# Nanobody variants against a Peribacillus DUF2624 domain-containing protein

Target sequence: MKFYEMMVNQKINNIKRDELLKIGRQYGVILSPEHAEKIASILNGKNINIFDPQQRQQVIQNIAAIAGKKTALQIESIFNKLT

Starting nanobody, numbered sequentially along the chain: QVQLQESGGGLVQAGGSLRLSCTTSGRNFIVARMSWFRQAPGEEREFVGAIKWSEDRTDYADSVKGRFTISRDNAKNTFYLQMNSLKTEDTAVYYCAALVLSLDGDDWLKAYWGQGTQVTVSS

Folding the sequences together gives this model.
């Protein structure tokens, strides 16, 4: 259990633009390369725990501010599948 | 690389039961979520239910709740869909779909789909 959560958080906190674009396409989230870069910057190196509901919600709000509410809700759906 | 194989489909009379299996194989992966979908001819693929890696947390579509049960057997790397009280409306090709965390390489999060297994419920 703890190993799984640590691994997911590690991947989220080290995510690259190209990984985010690829994952998005699998889930019907069409991101511009610019939005994917900005979202990756929000996530990378931030020590985010997406299994903490408050931290997860804050990340989604930050994504909404730069990529819009629709994109943020789509990414939230992916986070909900992992948590 | 992960492979999914469904089995257990077939012909069954209304009111009957059937158990579908989805066997996973591969190296260095965790199934974060296993889902079952179905598709009748001429219709969009419909969510049936899912089980998360965090044990027996399950979620079902309203149309099957109380009749279908998803479970897993870790020793056999297999997920099950137990279908009871089958109706003709349950006739469809049933697919398993896995959200997989890979410990290797750049594709650490990926969705895999099985080939599907036919379930036919006759009156």
């Amino acid at each position: 259990m703890k190993f799984y959560e640590m691994m997911v958080n590690q991947k989220i906190n080290n995510i690259k633009r190209d990984e985010l674009l690829k994952i998005g396409r699998q889930y019907g989230v069409i991101l511009s390369p610019e939005h994917a870069e900005k979202i990756a910057s929000i996530l990378n190196g931030k020590n985010i725990n997406i299994f903490d509901p408050q931290q997860r919600q804050q990340v989604i709000q930050n994504i909404a501010a730069i990529a819009g509410k629709k994109t943020a809700l789509q990414i939230e759906s992916i986070f909900n599948k992992l948590t | 690389q992960v492979q999914l194989q469904e089995s257990g489909g077939g012909l069954v009379q209304a009111g009957g039961s059937l158990r579908l299996s989805c066997t996973t194989s591969g190296r260095n992966f965790i199934v974060a979520r296993m889902s079952w979908f179905r598709q009748a001819p001429g219709e969009e693929r419909e969510f049936v239910g899912a089980i998360k890696w965090s044990e027996d947390r399950t979620d079902y579509a309203d149309s099957v709740k109380g009749r279908f049960t998803i479970s897993r057997d870790n020793a056999k790397n297999t997920f099950y869909l137990q279908m009871n009280s089958l109706k003709t409306e349950d006739t469809a090709v049933y697919y398993c779909a896995a959200l997989v965390l890979s410990l290797d390489g750049d594709d650490w999060l990926k969705a895999y789909w099985g080939q599907g297994t036919q379930v036919t419920v006759s009156s």

All structures and outcomes here are computed from models of the binding interface, not measured.

## The CDR3 flank and the edge of CDR2

Problem: Only variants with better predicted binding go forward. Does A111E qualify?

Solution: It qualifies; predicted binding goes up, and A111E is kept. In the binder's CDR3, Ala111 and Glu111 make the same backbone hydrogen bond to target Gln26, so the contacts do not explain the gain.

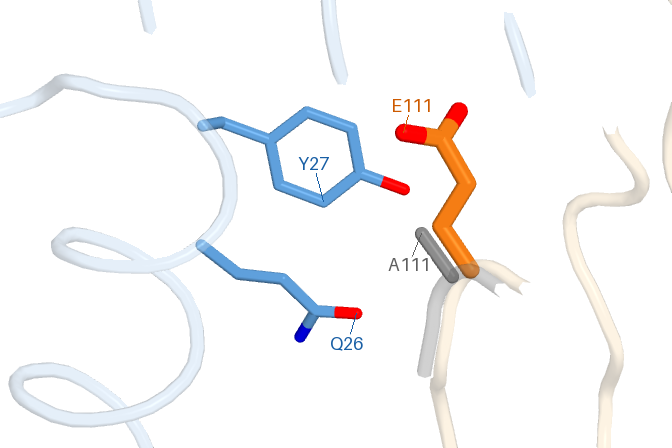
A111E near target Gln26 and Tyr27, with the old side chain gray, the new one orange and target residues blue. Each close-up shows one of several predicted models, with close polar atoms joined by dashes; a bond that most other predictions lack is treated as absent in the text.

Problem: Would L109S be expected to bind better or worse than the best design so far?

Solution: Far worse, by prediction. Binder Leu109, in CDR3, nestles against Ile23 and Leu82 on the target's helices, whereas the serine variant cannot be placed reliably. A small polar side chain probably leaves this hydrophobic patch uncovered.

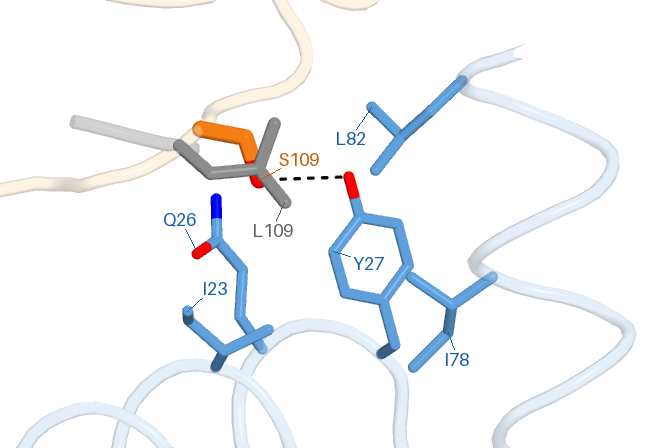
L109S with target Ile23, Gln26, Tyr27, Ile78 and Leu82.

Problem: Does predicted binding survive R57S intact?

Solution: Yes, and it improves, so R57S joins A111E. Binder Arg57, in CDR2, hydrogen-bonds to the backbone of target Thr83, while Ser57 has no lasting contact. Holding a long, charged side chain there may cost more than its bond returns.

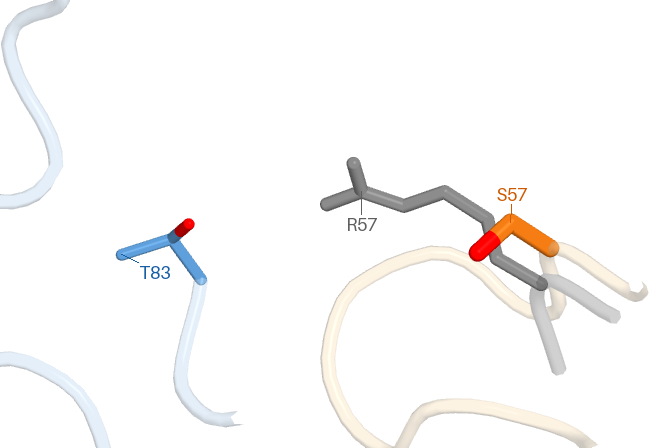
R57S beside target Thr83.

## Along the target's helices

Problem: What happens to predicted binding if we go with L109I?

Solution: It gets much weaker. Binder Ile109 meets target Ile23 and Leu82 just as leucine does, so the contact partners alone do not explain the drop. Isoleucine branches closer to the backbone and may fit the space less well.

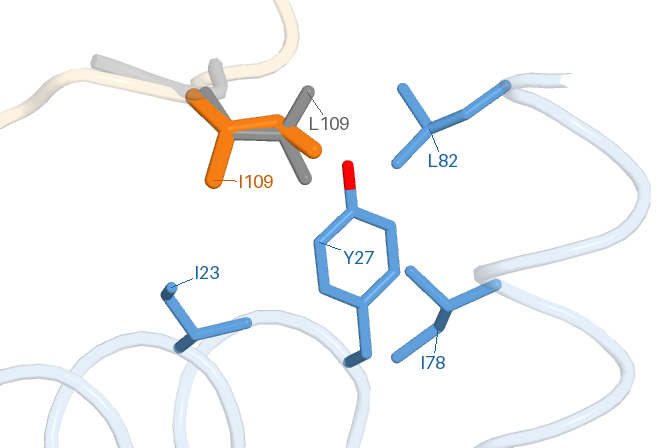
L109I among target Ile23, Tyr27, Ile78 and Leu82.

Problem: Does D107P earn a place by improving predicted binding?

Solution: It doesn't; predicted binding is flat, and Asp107 stays in the binder's CDR3. Proline trades a salt bridge with target Lys22 for packing against Lys22 and Ile23. Binder Leu99 gains contact with target Tyr27, and binder Leu103 a backbone hydrogen bond to target Lys11, but binder Asp106 nears the target's likewise negative Glu19. These changes may cancel out.

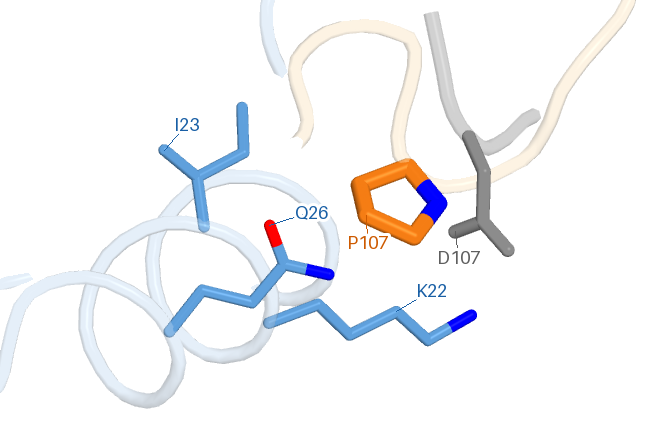
D107P with target Lys22, Ile23 and Gln26.

## Around target Tyr4

Problem: Is W53V predicted to bind better or worse than the best design so far?

Solution: Worse, in the model. Binder Trp53, in CDR2, lies against target Lys2 and Tyr4, while Val53 keeps no consistent contact. Valine is hydrophobic too, but seems too short to reach the surface the ring covers.

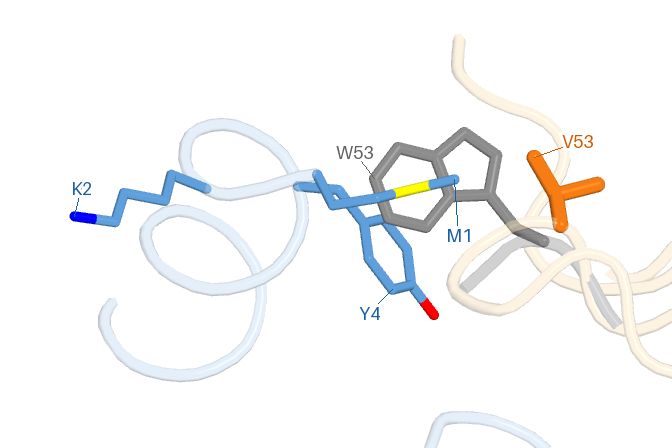
W53V near target Met1, Lys2 and Tyr4.

Problem: Does modelled binding come through L101D intact?

Solution: No, it weakens sharply. Binder Leu101, in CDR3, rests against target Tyr4 and Val8, and with aspartate the binder's position becomes uncertain. Burying a charge against these largely nonpolar side chains is probably costly.

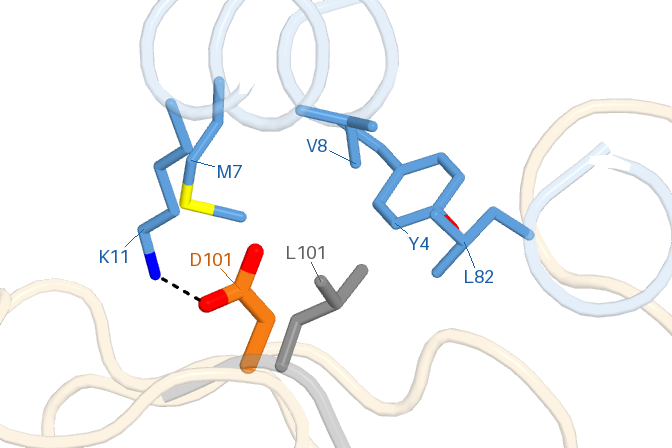
L101D with target Tyr4, Met7, Val8, Lys11 and Leu82.

## CDR3 near target Lys22

Problem: How does predicted binding respond to D107E?

Solution: It gets weaker. Binder Asp107 forms a salt bridge with target Lys22, but Glu107 finds no stable partner. Elsewhere, binder Trp108 gains contact with target Ile15, and binder Glu111 again shows its backbone hydrogen bond to target Gln26. The charge is unchanged, so the extra length may misplace the carboxylate.

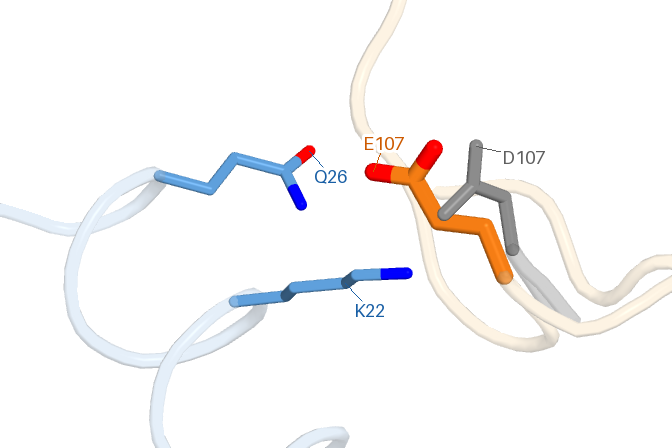
D107E beside target Lys22 and Gln26.

Problem: The budget covers only predicted improvements. Does W108E qualify?

Solution: It doesn't; predicted binding falls steeply. Binder Trp108, in CDR3, spans target Lys11 and Ile23, while the glutamate variant yields no dependable arrangement. Glutamate could in principle pair with the lysine, but apparently cannot replace a broad nonpolar ring.

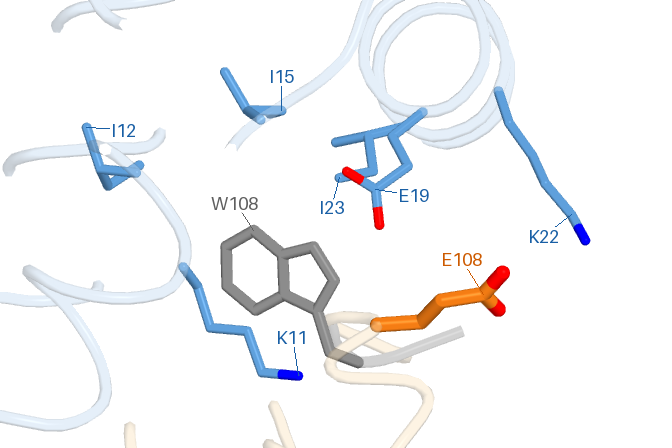
W108E laid onto the earlier design's pose, with target Lys11, Ile12, Ile15, Glu19, Lys22 and Ile23.

Problem: Should we expect K110Y to bind better or worse than the best design so far?

Solution: Worse, as computed. Binder Lys110, in CDR3, only grazes target Gln26, and Tyr110 presses against it more fully. The added contact does not explain the loss, and it shows that more contact need not mean a better design.

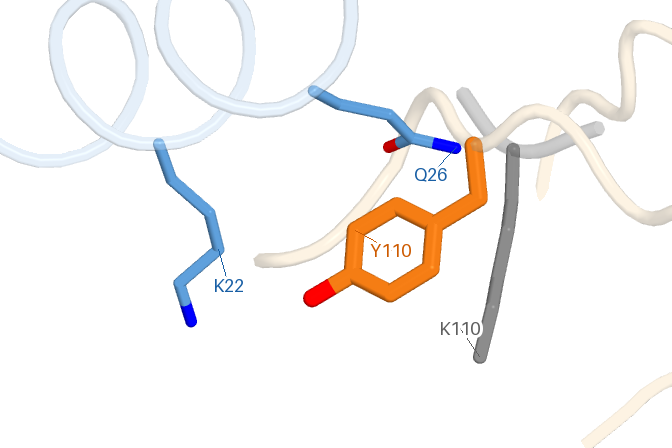
K110Y near target Lys22 and Gln26.

## Around the target's C-terminus

Problem: Does predicted binding hold up under S54V?

Solution: Yes, and it improves greatly, so S54V is carried forward with A111E and R57S. Binder Ser54, in CDR2, hydrogen-bonds to the backbone of target Thr83. Val54 instead sits against target Tyr4 and Thr83. Extending the nonpolar cover around the tyrosine is probably worth more than a hydrogen bond that water could also supply.

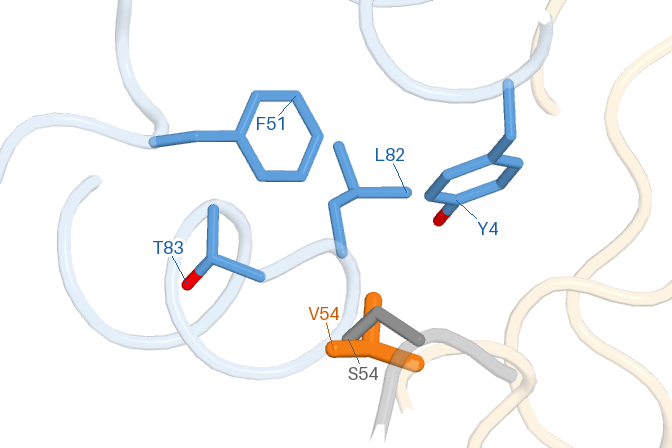
S54V with target Tyr4, Phe51, Leu82 and Thr83.

Problem: What becomes of modelled binding with L109F?

Solution: It gets far weaker. Binder Phe109 keeps leucine's contacts with target Ile23 and Leu82 and its backbone hydrogen bond to Gln26, and also reaches target Ile12. However, binder Leu101 loses touch with target Val8. The bulkier ring may push CDR3 out of its close fit.

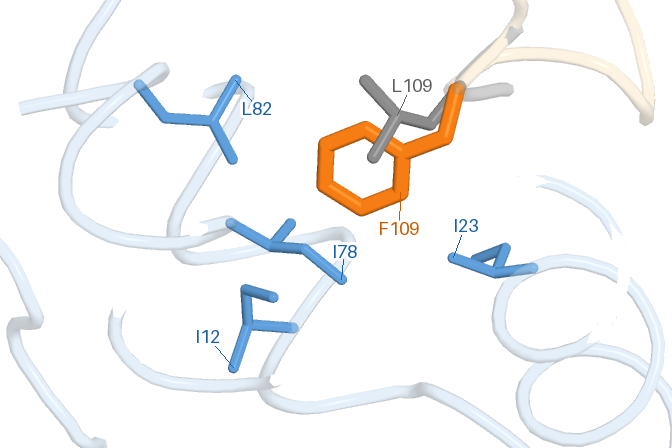
L109F among target Ile12, Ile23, Ile78 and Leu82.

Problem: Does K52Q qualify as a predicted improvement?

Solution: It doesn't; predicted binding is about level, and the binder keeps Lys52 in CDR2. Both residues hydrogen-bond to the backbone of target Asn80, and glutamine also leans on target Lys81. This round suggests that the positive charge is dispensable here.

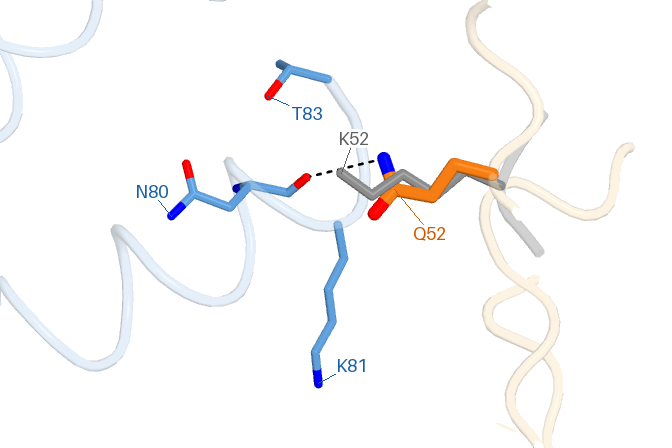
K52Q beside target Asn80, Lys81 and Thr83.

## CDR3 near target Val8 and Lys11

Problem: Would W108Y bind better or worse than the best design so far, by prediction?

Solution: Much worse, in the model. Binder Trp108 covers target Lys11, Ile12 and Ile23, whereas Tyr108 lies against target Glu19. The salt bridge from binder Asp107 to target Lys22 also disappears. Binder Leu101 gains contact with target Lys11, binder Ser102 a backbone hydrogen bond to it, and binder Glu111 contact with target Tyr27, but these do not compensate. The smaller, more polar ring seems unable to fill tryptophan's site.

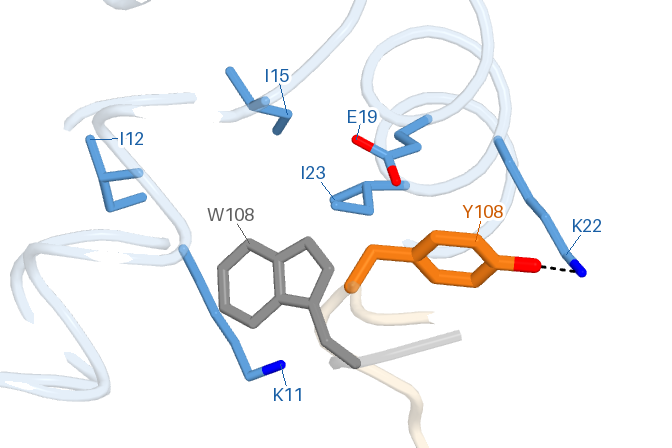
W108Y with target Lys11, Ile12, Ile15, Glu19, Lys22 and Ile23.

Problem: Does computed binding survive S102Y?

Solution: Yes, roughly unchanged, so the substitution is not adopted. Binder Ser102, in CDR3, has no persistent contact, and Tyr102 merely brushes target Lys11. This side chain probably points mostly away from the interface.

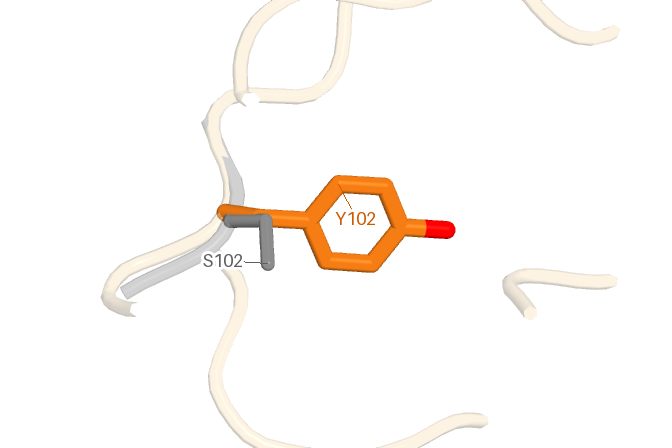
S102Y, with no target residue close enough to be drawn.

Problem: What happens to predicted binding with L101N?

Solution: It drops heavily. Binder Leu101 fits against target Tyr4, Met7 and Val8, while the asparagine variant has no trustworthy placement. Neutral asparagine fares much as aspartate does in the earlier round, which suggests that losing the hydrophobic side chain is damaging even without a buried charge.

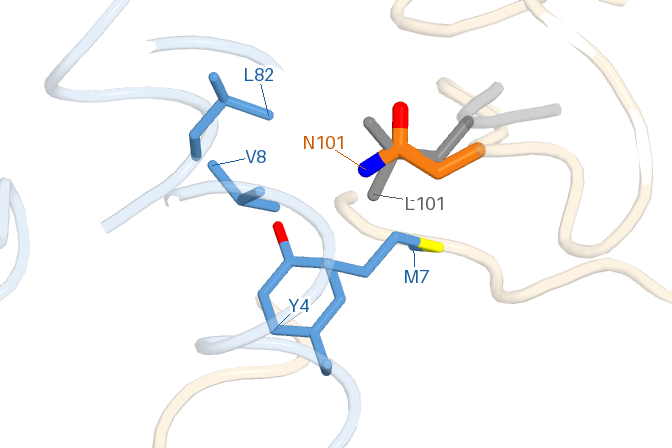
L101N among target Tyr4, Met7, Val8 and Leu82.

## The whole interface

The best design overall carries S54V/R57S/A111E and is predicted to bind far better than the starting nanobody.

Its sequence: QVQLQESGGGLVQAGGSLRLSCTTSGRNFIVARMSWFRQAPGEEREFVGAIKWVEDSTDYADSVKGRFTISRDNAKNTFYLQMNSLKTEDTAVYYCAALVLSLDGDDWLKEYWGQGTQVTVSS

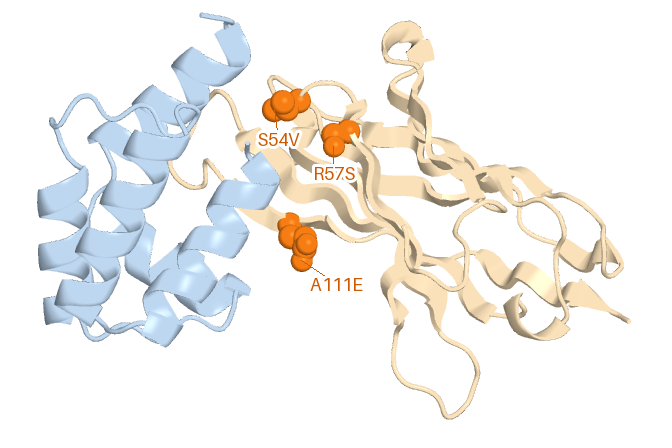
The final complex, with the target pale blue, the binder pale orange and the S54V/R57S/A111E side chains as orange spheres.

The predictions favor closely fitted hydrophobic side chains in CDR3, laid against the target's helices. Binder Leu101 covers target Tyr4, Met7 and Val8; binder Trp108 covers target Lys11, Ile12 and Ile23; and binder Leu109 meets target Ile23 and Leu82. In CDR2, they favor a large ring at 53 and a compact nonpolar valine at 54, both against target Tyr4.

At the binder's rim, the models prefer serine to arginine at 57, glutamate to alanine at 111 and lysine to tyrosine at 110, for less clear reasons. Position 107 accepts aspartate or proline, 52 lysine or glutamine, and 102 serine or tyrosine.

The predictions argue against polar or charged replacements at binder positions 101, 108 and 109, shrinking the ring at 53 to valine, and lengthening the acid at 107. Even related side chains, such as isoleucine or phenylalanine at 109 and tyrosine at 108, are strongly disfavored, so this target appears to demand the matching shape as well as the matching chemistry.